Biochemist: The target is a DUF4747 family protein from Enterobacterales.

Target sequence: MARTKKLTYGAVNITMHPHSPEKYVELFRMARKNSENINLRGDSYATLSFFYPYKKGQSANEPFEGEVLKFTDIDVEGDWFNIVKKDVASDEEKGKIVIPENLKPNVARFSFVVLPARNLLVYEMQDKSRSLTPRQMSLFITGIFSNERIIKKFGKINVTILTKP

Starting minibinder: MKKISEKELEELVDKTVDNYRDKDKLSEKDIKEVKEEVLKIAKKINNGEIKPSKFELEIPDSKNVSKSILSSILKLIVLALTGFSVDDFFS

The two are predicted to dock like this:
Amino acid sequence: MARTKKLTYGAVNITMHPHSPEKYVELFRMARKNSENINLRGDSYATLSFFYPYKKGQSANEPFEGEVLKFTDIDVEGDWFNIVKKDVASDEEKGKIVIPENLKPNVARFSFVVLPARNLLVYEMQDKSRSLTPRQMSLFITGIFSNERIIKKFGKINVTILTKP
Amino acid sequence: MKKISEKELEELVDKTVDNYRDKDKLSEKDIKEVKEEVLKIAKKINNGEIKPSKFELEIPDSKNVSKSILSSILKLIVLALTGFSVDDFFS
Repeated sequence: MARTKKLTYGAVNITMHPHSPEKYVELFRMARKNSENINLRGDSYATLSFFYPYKKGQSANEPFEGEVLKFTDIDVEGDWFNIVKKDVASDEEKGKIVIPENLKPNVARFSFVVLPARNLLVYEMQDKSRSLTPRQMSLFITGIFSNERIIKKFGKINVTILTKP
Repeated sequence: MKKISEKELEELVDKTVDNYRDKDKLSEKDIKEVKEEVLKIAKKINNGEIKPSKFELEIPDSKNVSKSILSSILKLIVLALTGFSVDDFFS
């Protein structure tokens, strides 16, 4: 028997009033343009990597694909552990740590698809050893649509978790 | 939006997974297992036996199963749900 792995997928319902597939697409495109980093928990963050139609020139009633990028915003200037000494790293040891400010570690990618005509988003819950839980996905979607300009243009966007823990 | 037939779905799954045979260097056994699992789940979603709110697939645990094919699997499942025609997906 060959080894297998499980791929798990979840869904959220995203509603706006009045509903329009075209406004749905515009909503996601605006969120992508805003390029916000959303805090999920602790030092874990997510951003909208891209949002594209399945086929160039398709109508808004057809599916769109996108990607959530998850990453860690580490505190480089905080305490570091020396695993050999079993102690907090010295100031001299910390001085050797050089990480460009614009680079963040532990990147994971979670593909999703939006069905604008059905108010439905279906997403991947795993990328290798990393996960995107229903709560985290809900926090992410709510976060990118809580931007002041989005609320002014589209009103409050309601997000409902369809995938129970 | 046109409802996809089971035959069209089978052809779409075959074509999509076959595109990754050379790119991912998948074995014929792995290709067969991926096609069977994707088709099984897609058919169940299309006929309402499985809700898209949460579902799982079991695929070969191979380093050659890339992120690209995993993303394509999601797209195939959603096509089963939406009923996209084969021509619209690959045109």

Structural biologist: None of these binders has been made or tested; all structures and binding effects are predictions.

Biochemist: With the starting binder as the template, what is the expected outcome of L81K?

Structural biologist: Binding is likely much impaired. In the binder's third helix, L81 rests against target L115 and R118, hydrogen bonding to the latter through its backbone. Lysine finds no lasting partner, perhaps repelled by R118. The binder shifts, and its S53 releases target A11, L162 and T163.

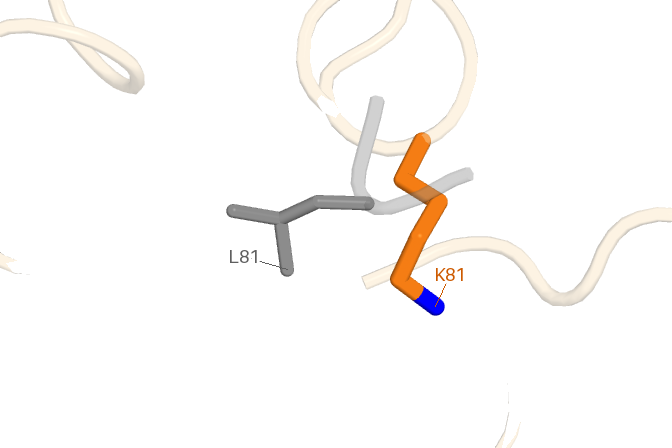
L81K with the old binder overlaid on the new pose, old side chain gray and new orange; target residues, blue elsewhere, are too distant to draw. Throughout, dashed lines are the polar contacts of just the one model drawn; the discussion ignores those that don't recur across predictions.

Biochemist: Would F55I+I73H make the binder better?

Structural biologist: Probably not; it looks far worse. F55, on the binder's strand, pairs backbones with target Y9 and lies against Y9 and V122; isoleucine only grazes L7 and Y9. Helical position 73 goes from brushing target Y9 to engaging Y54 and E65 in a different pose. Neither edit can be blamed alone.

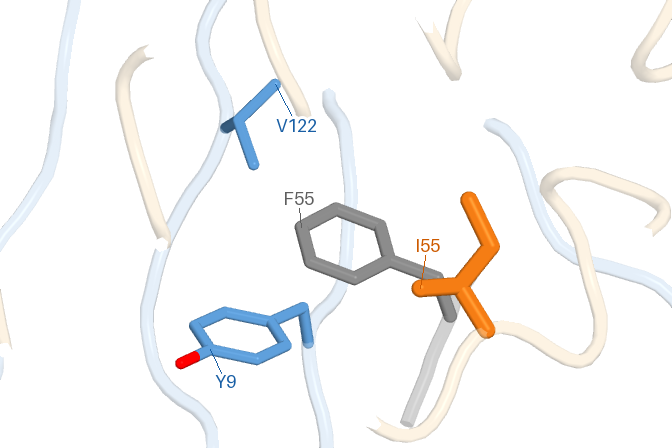
F55I with target Y9 and V122.

Biochemist: Would K67E+L81D be a step backward?

Structural biologist: Yes, predicted binding worsens greatly, and no reliable complex emerges. In the third helix, K67 forms a salt bridge with target E124 and hydrogen bonds to the R109 backbone. Glutamate can do neither, while aspartate removes the leucine beside target L115.

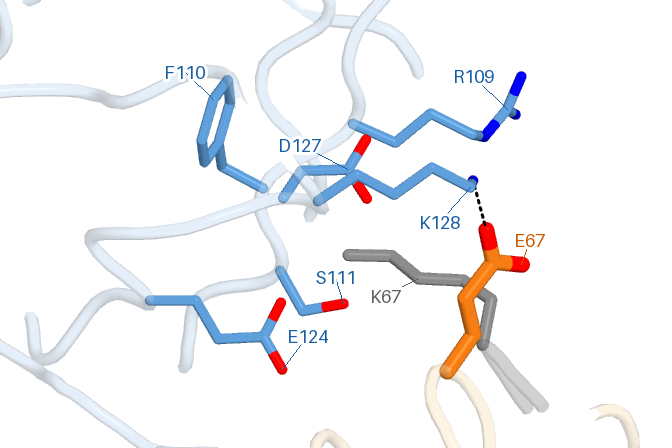
K67E with target R109, E124 and D127.

Biochemist: How does F55Y affect the bound state?

Structural biologist: It is predicted to be strongly destabilised, with no convincing placement. Tyrosine adds only a hydroxyl, suggesting that the site at target Y9 and V122 lacks room or a polar partner for it.

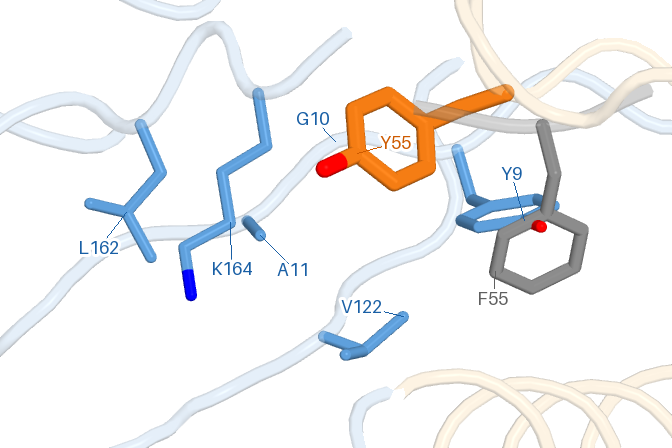
F55Y with target Y9, A11, V122 and L162.

Biochemist: What do you expect from E56L+K75L?

Structural biologist: Likely far weaker binding than the template's. Strand position 56 trades target T8 for K6. Helical K75 lies against target Y54 and pairs with E65, whereas leucine settles among Y9, F112, V113 and V122 as the binder shifts. The salt bridge may help position the helix.

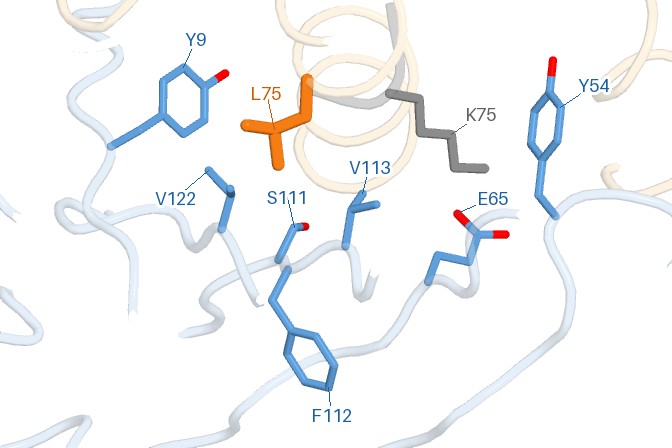
K75L with target Y9, Y54, E65, V113 and V122.

Biochemist: Would L57M improve the binder?

Structural biologist: Probably not; it looks worse. L57 pairs backbones with target L7 and leans on Y9. Methionine touches L7 but loses both interactions, and binder F55 leaves target V122. Branched leucine may seat the strand better.

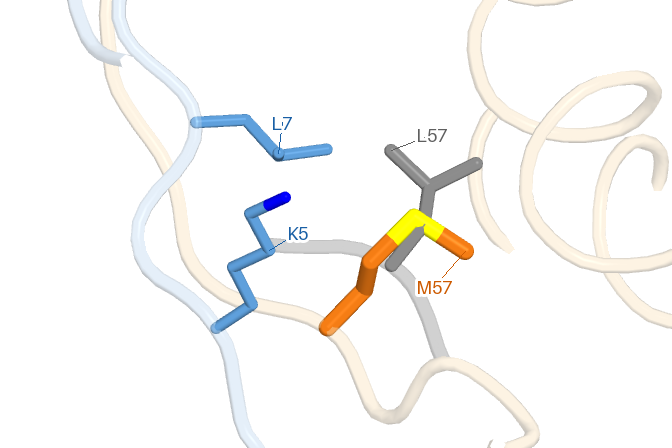
L57M with target K5 and L7, the old binder overlaid on the new pose.

Biochemist: Would F55V+S91N be a step backward?

Structural biologist: Yes, modelled binding worsens sharply. Valine merely brushes target L7, giving up Y9 and V122, and the binder shifts. Terminal position 91 has no stable contact either way, so the missing ring is the likelier cause, though it is not isolated.

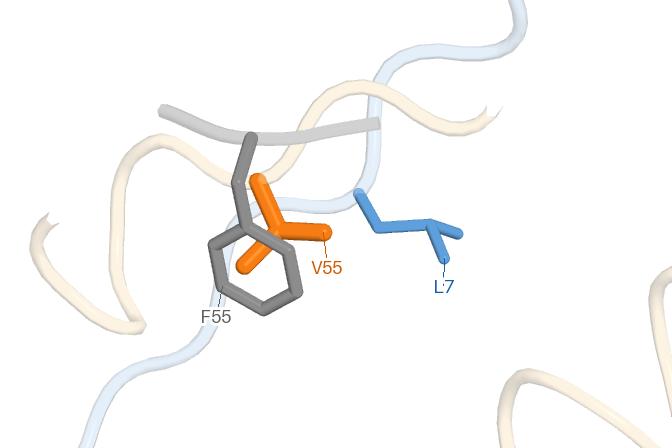
F55V with target L7, the old binder overlaid on the new pose.

Biochemist: How would you characterise the impact of V78I?

Structural biologist: The modelled bound state is greatly destabilised. Helical V78 nestles among target P63, V113 and L115; isoleucine meets V122 instead, in a shifted pose. The original niche seems too tight for another carbon.

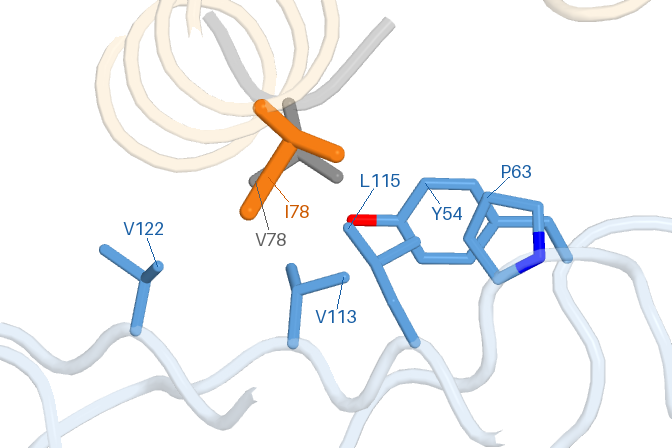
V78I with target P63, V113, L115 and V122.

Biochemist: How should K75E+L79P compare with the template?

Structural biologist: Binding is likely severely impaired. Both positions leave target Y54 and move toward L115, and the salt bridge to E65 disappears. Charge repulsion and proline's distortion of the helix could both contribute.

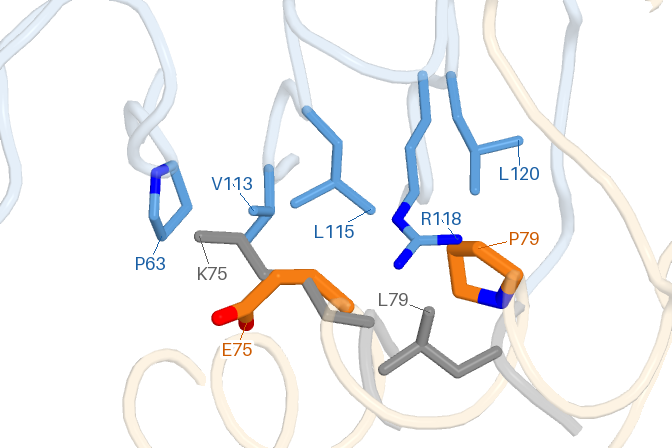
K75E+L79P with target P63, L115, R118 and L120, the old binder overlaid on the new pose.

Biochemist: Would L70N make the binder better?

Structural biologist: Probably not; it looks worse. This helical position still touches target L7, but a polar amide presumably suits that greasy neighbour less well. Binder S53 also loses its hydrogen bond to target T163.

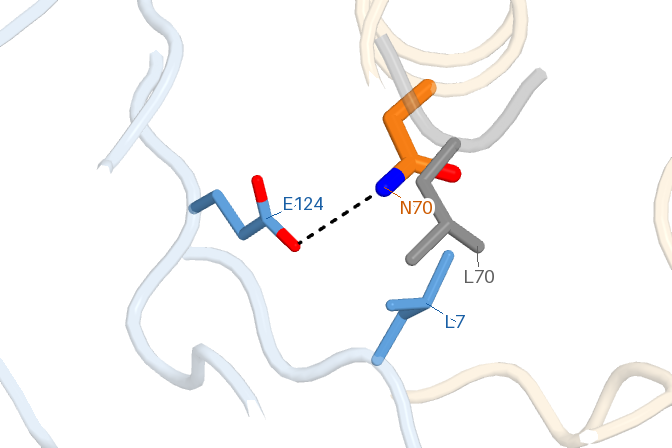
L70N with target L7 and E124.

Biochemist: Would K67H set the binder back?

Structural biologist: Yes, predicted binding is far worse, with no dependable arrangement. Shorter and mostly neutral, histidine probably cannot replace lysine's links to target E124 and R109. As with glutamate, the long, positive side chain is gone.

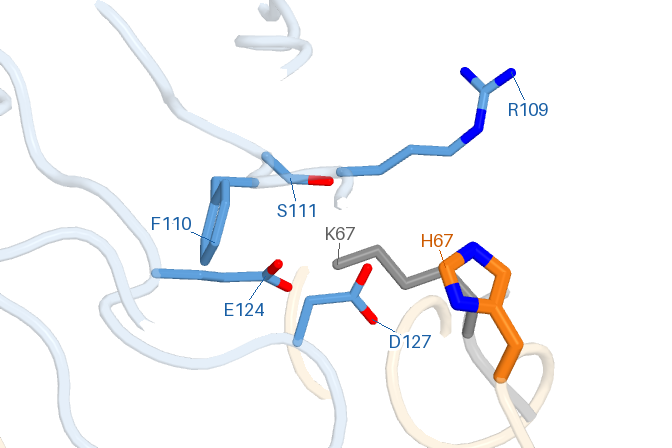
K67H overlaid on the earlier design's pose, with target R109, E124 and D127.

Biochemist: What does P52I+V65I do to the bound state?

Structural biologist: It is predicted to be stabilised, and this variant becomes the template. Loop residue P52 only skims target G10, A11, L120 and V122; isoleucine settles against V122. Loop position 65 has no lasting contact before or after, while binder D88 gains a salt bridge to target K55. Better hydrophobic packing at 52 is plausible, but the edits are not separated.

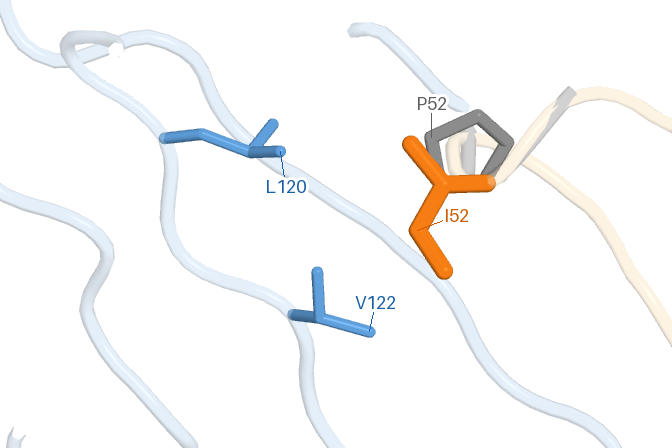
P52I with target L120 and V122.

Biochemist: What is the expected outcome of S53T+L74P?

Structural biologist: Likely much poorer binding than the new template's. Threonine keeps the loop's backbone pairing with target A11 but loses L162 and T163. At 74, proline retains target Y9, V113 and V122, exchanges S111 and F112 for Y123, and may kink the helix. Binder I52 also leaves target V122.

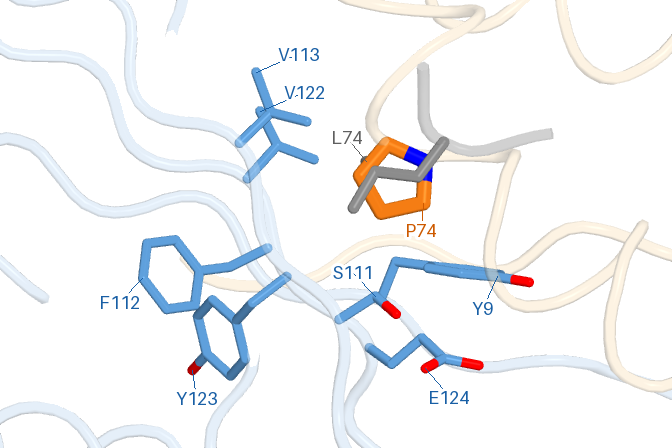
L74P with target Y9, S111, F112, V113, V122 and Y123.

Biochemist: Would F55I+F84M be an improvement?

Structural biologist: Probably not; it looks far worse. Isoleucine holds target Y9 but misses V122. Loop residue F84 touches target Y54 and E62 in this template, whereas methionine meets P63. Losing either aromatic ring could matter.

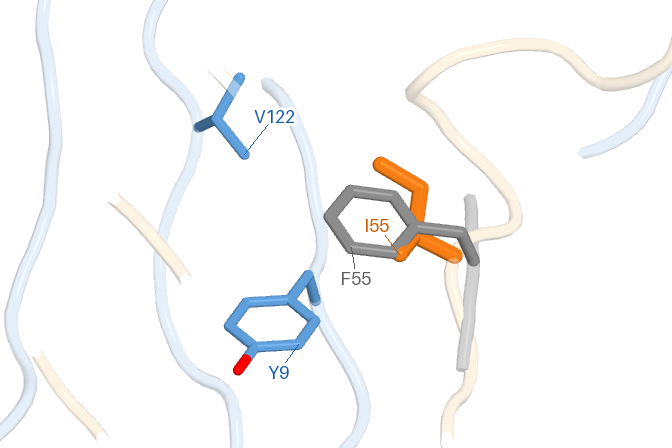
F55I with target Y9 and V122.

Biochemist: Would E56D+T82V be a step backward?

Structural biologist: No, the prediction is more like standing still, so the template stays. Aspartate remains beside target K6 and T8, swapping a K6 salt bridge for a T8 hydrogen bond. At helical position 82, valine meets target L115 as threonine does, suggesting the hydroxyl is dispensable.

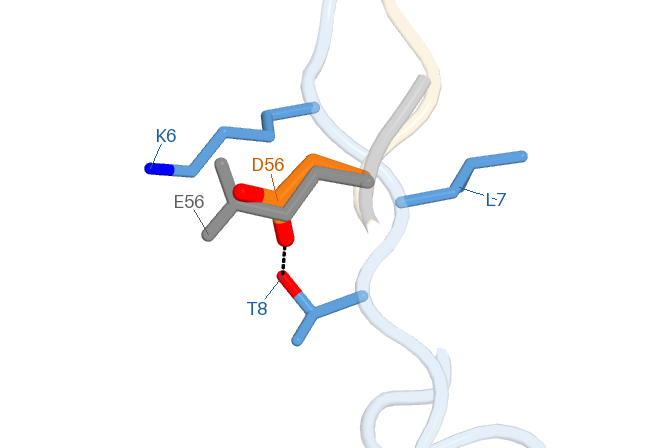
E56D with target K6, L7 and T8.

Biochemist: How would you characterise the impact of D88F?

Structural biologist: The computed bound state is stabilised, and the edit joins the template. In the fourth helix, aspartate pairs with target K55. Phenylalanine gives up that salt bridge but spreads across target Y54, K55, Q58, E62 and P63, while binder S91 gains a hydrogen bond to K55. Broader packing apparently outweighs the charge pair.

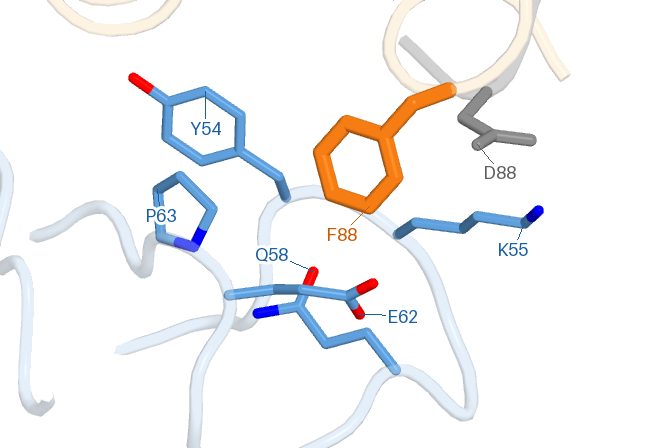
D88F with target Y54, K55, Q58, E62 and P63.

Biochemist: How should T82S+F84A compare with that template?

Structural biologist: Binding is likely impaired. Serine still reaches target L115, but alanine only grazes E62, where phenylalanine covers E62 and P63. The lost ring may explain it, though serine could contribute.

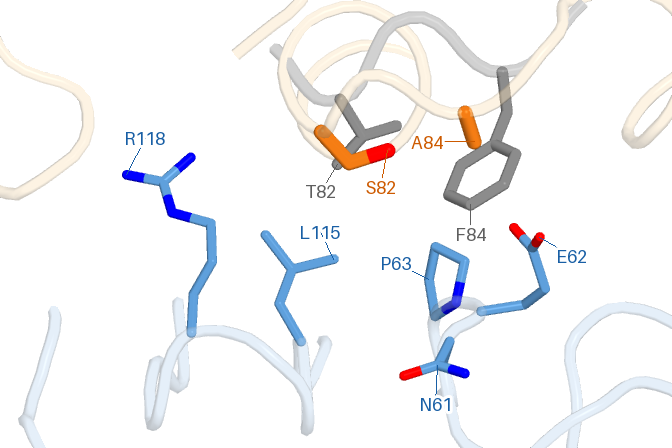
T82S+F84A with target E62, P63 and L115.

Biochemist: Which design comes out best overall?

Structural biologist: The one carrying P52I+V65I+D88F, predicted to bind far better than the start, with a confidently modelled interface.

Its sequence: MKKISEKELEELVDKTVDNYRDKDKLSEKDIKEVKEEVLKIAKKINNGEIKISKFELEIPDSKNISKSILSSILKLIVLALTGFSVDFFFS

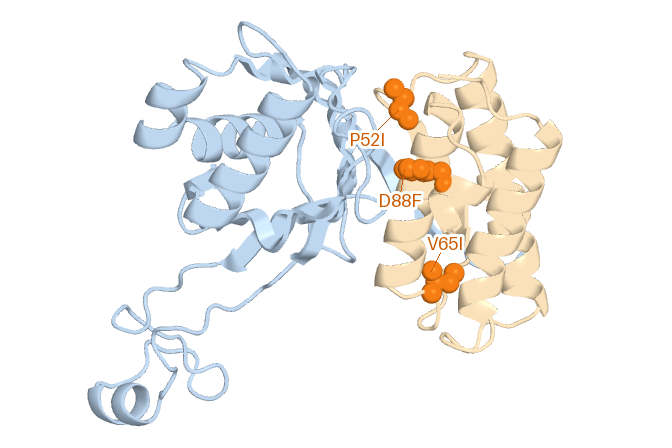
The final complex, target pale blue and binder pale orange, with side chains changed from the start as orange spheres.

Biochemist: What does this target want from a binder?

Structural biologist: The predictions favor backbone pairing of binder S53, F55, L57, I59 and D61 along the target's stretch from A11 to R3, with phenylalanine at 55, leucine at 57 and probably isoleucine at 52.

In the third helix, they favor leucines at 70 and 74 and a compact valine at 78 against the target's hydrophobic strands. Lysines at 67 and 75 complement target E124 and E65. Phenylalanines at 84, 88 and 89 cover the target loop around Y54 and P63. Binder positions 56 and 82 appear to tolerate aspartate and valine.

They argue against replacing binder F55, even with tyrosine, enlarging V78, making L70 polar, charging L81, removing either of those lysines, or putting proline into the third helix.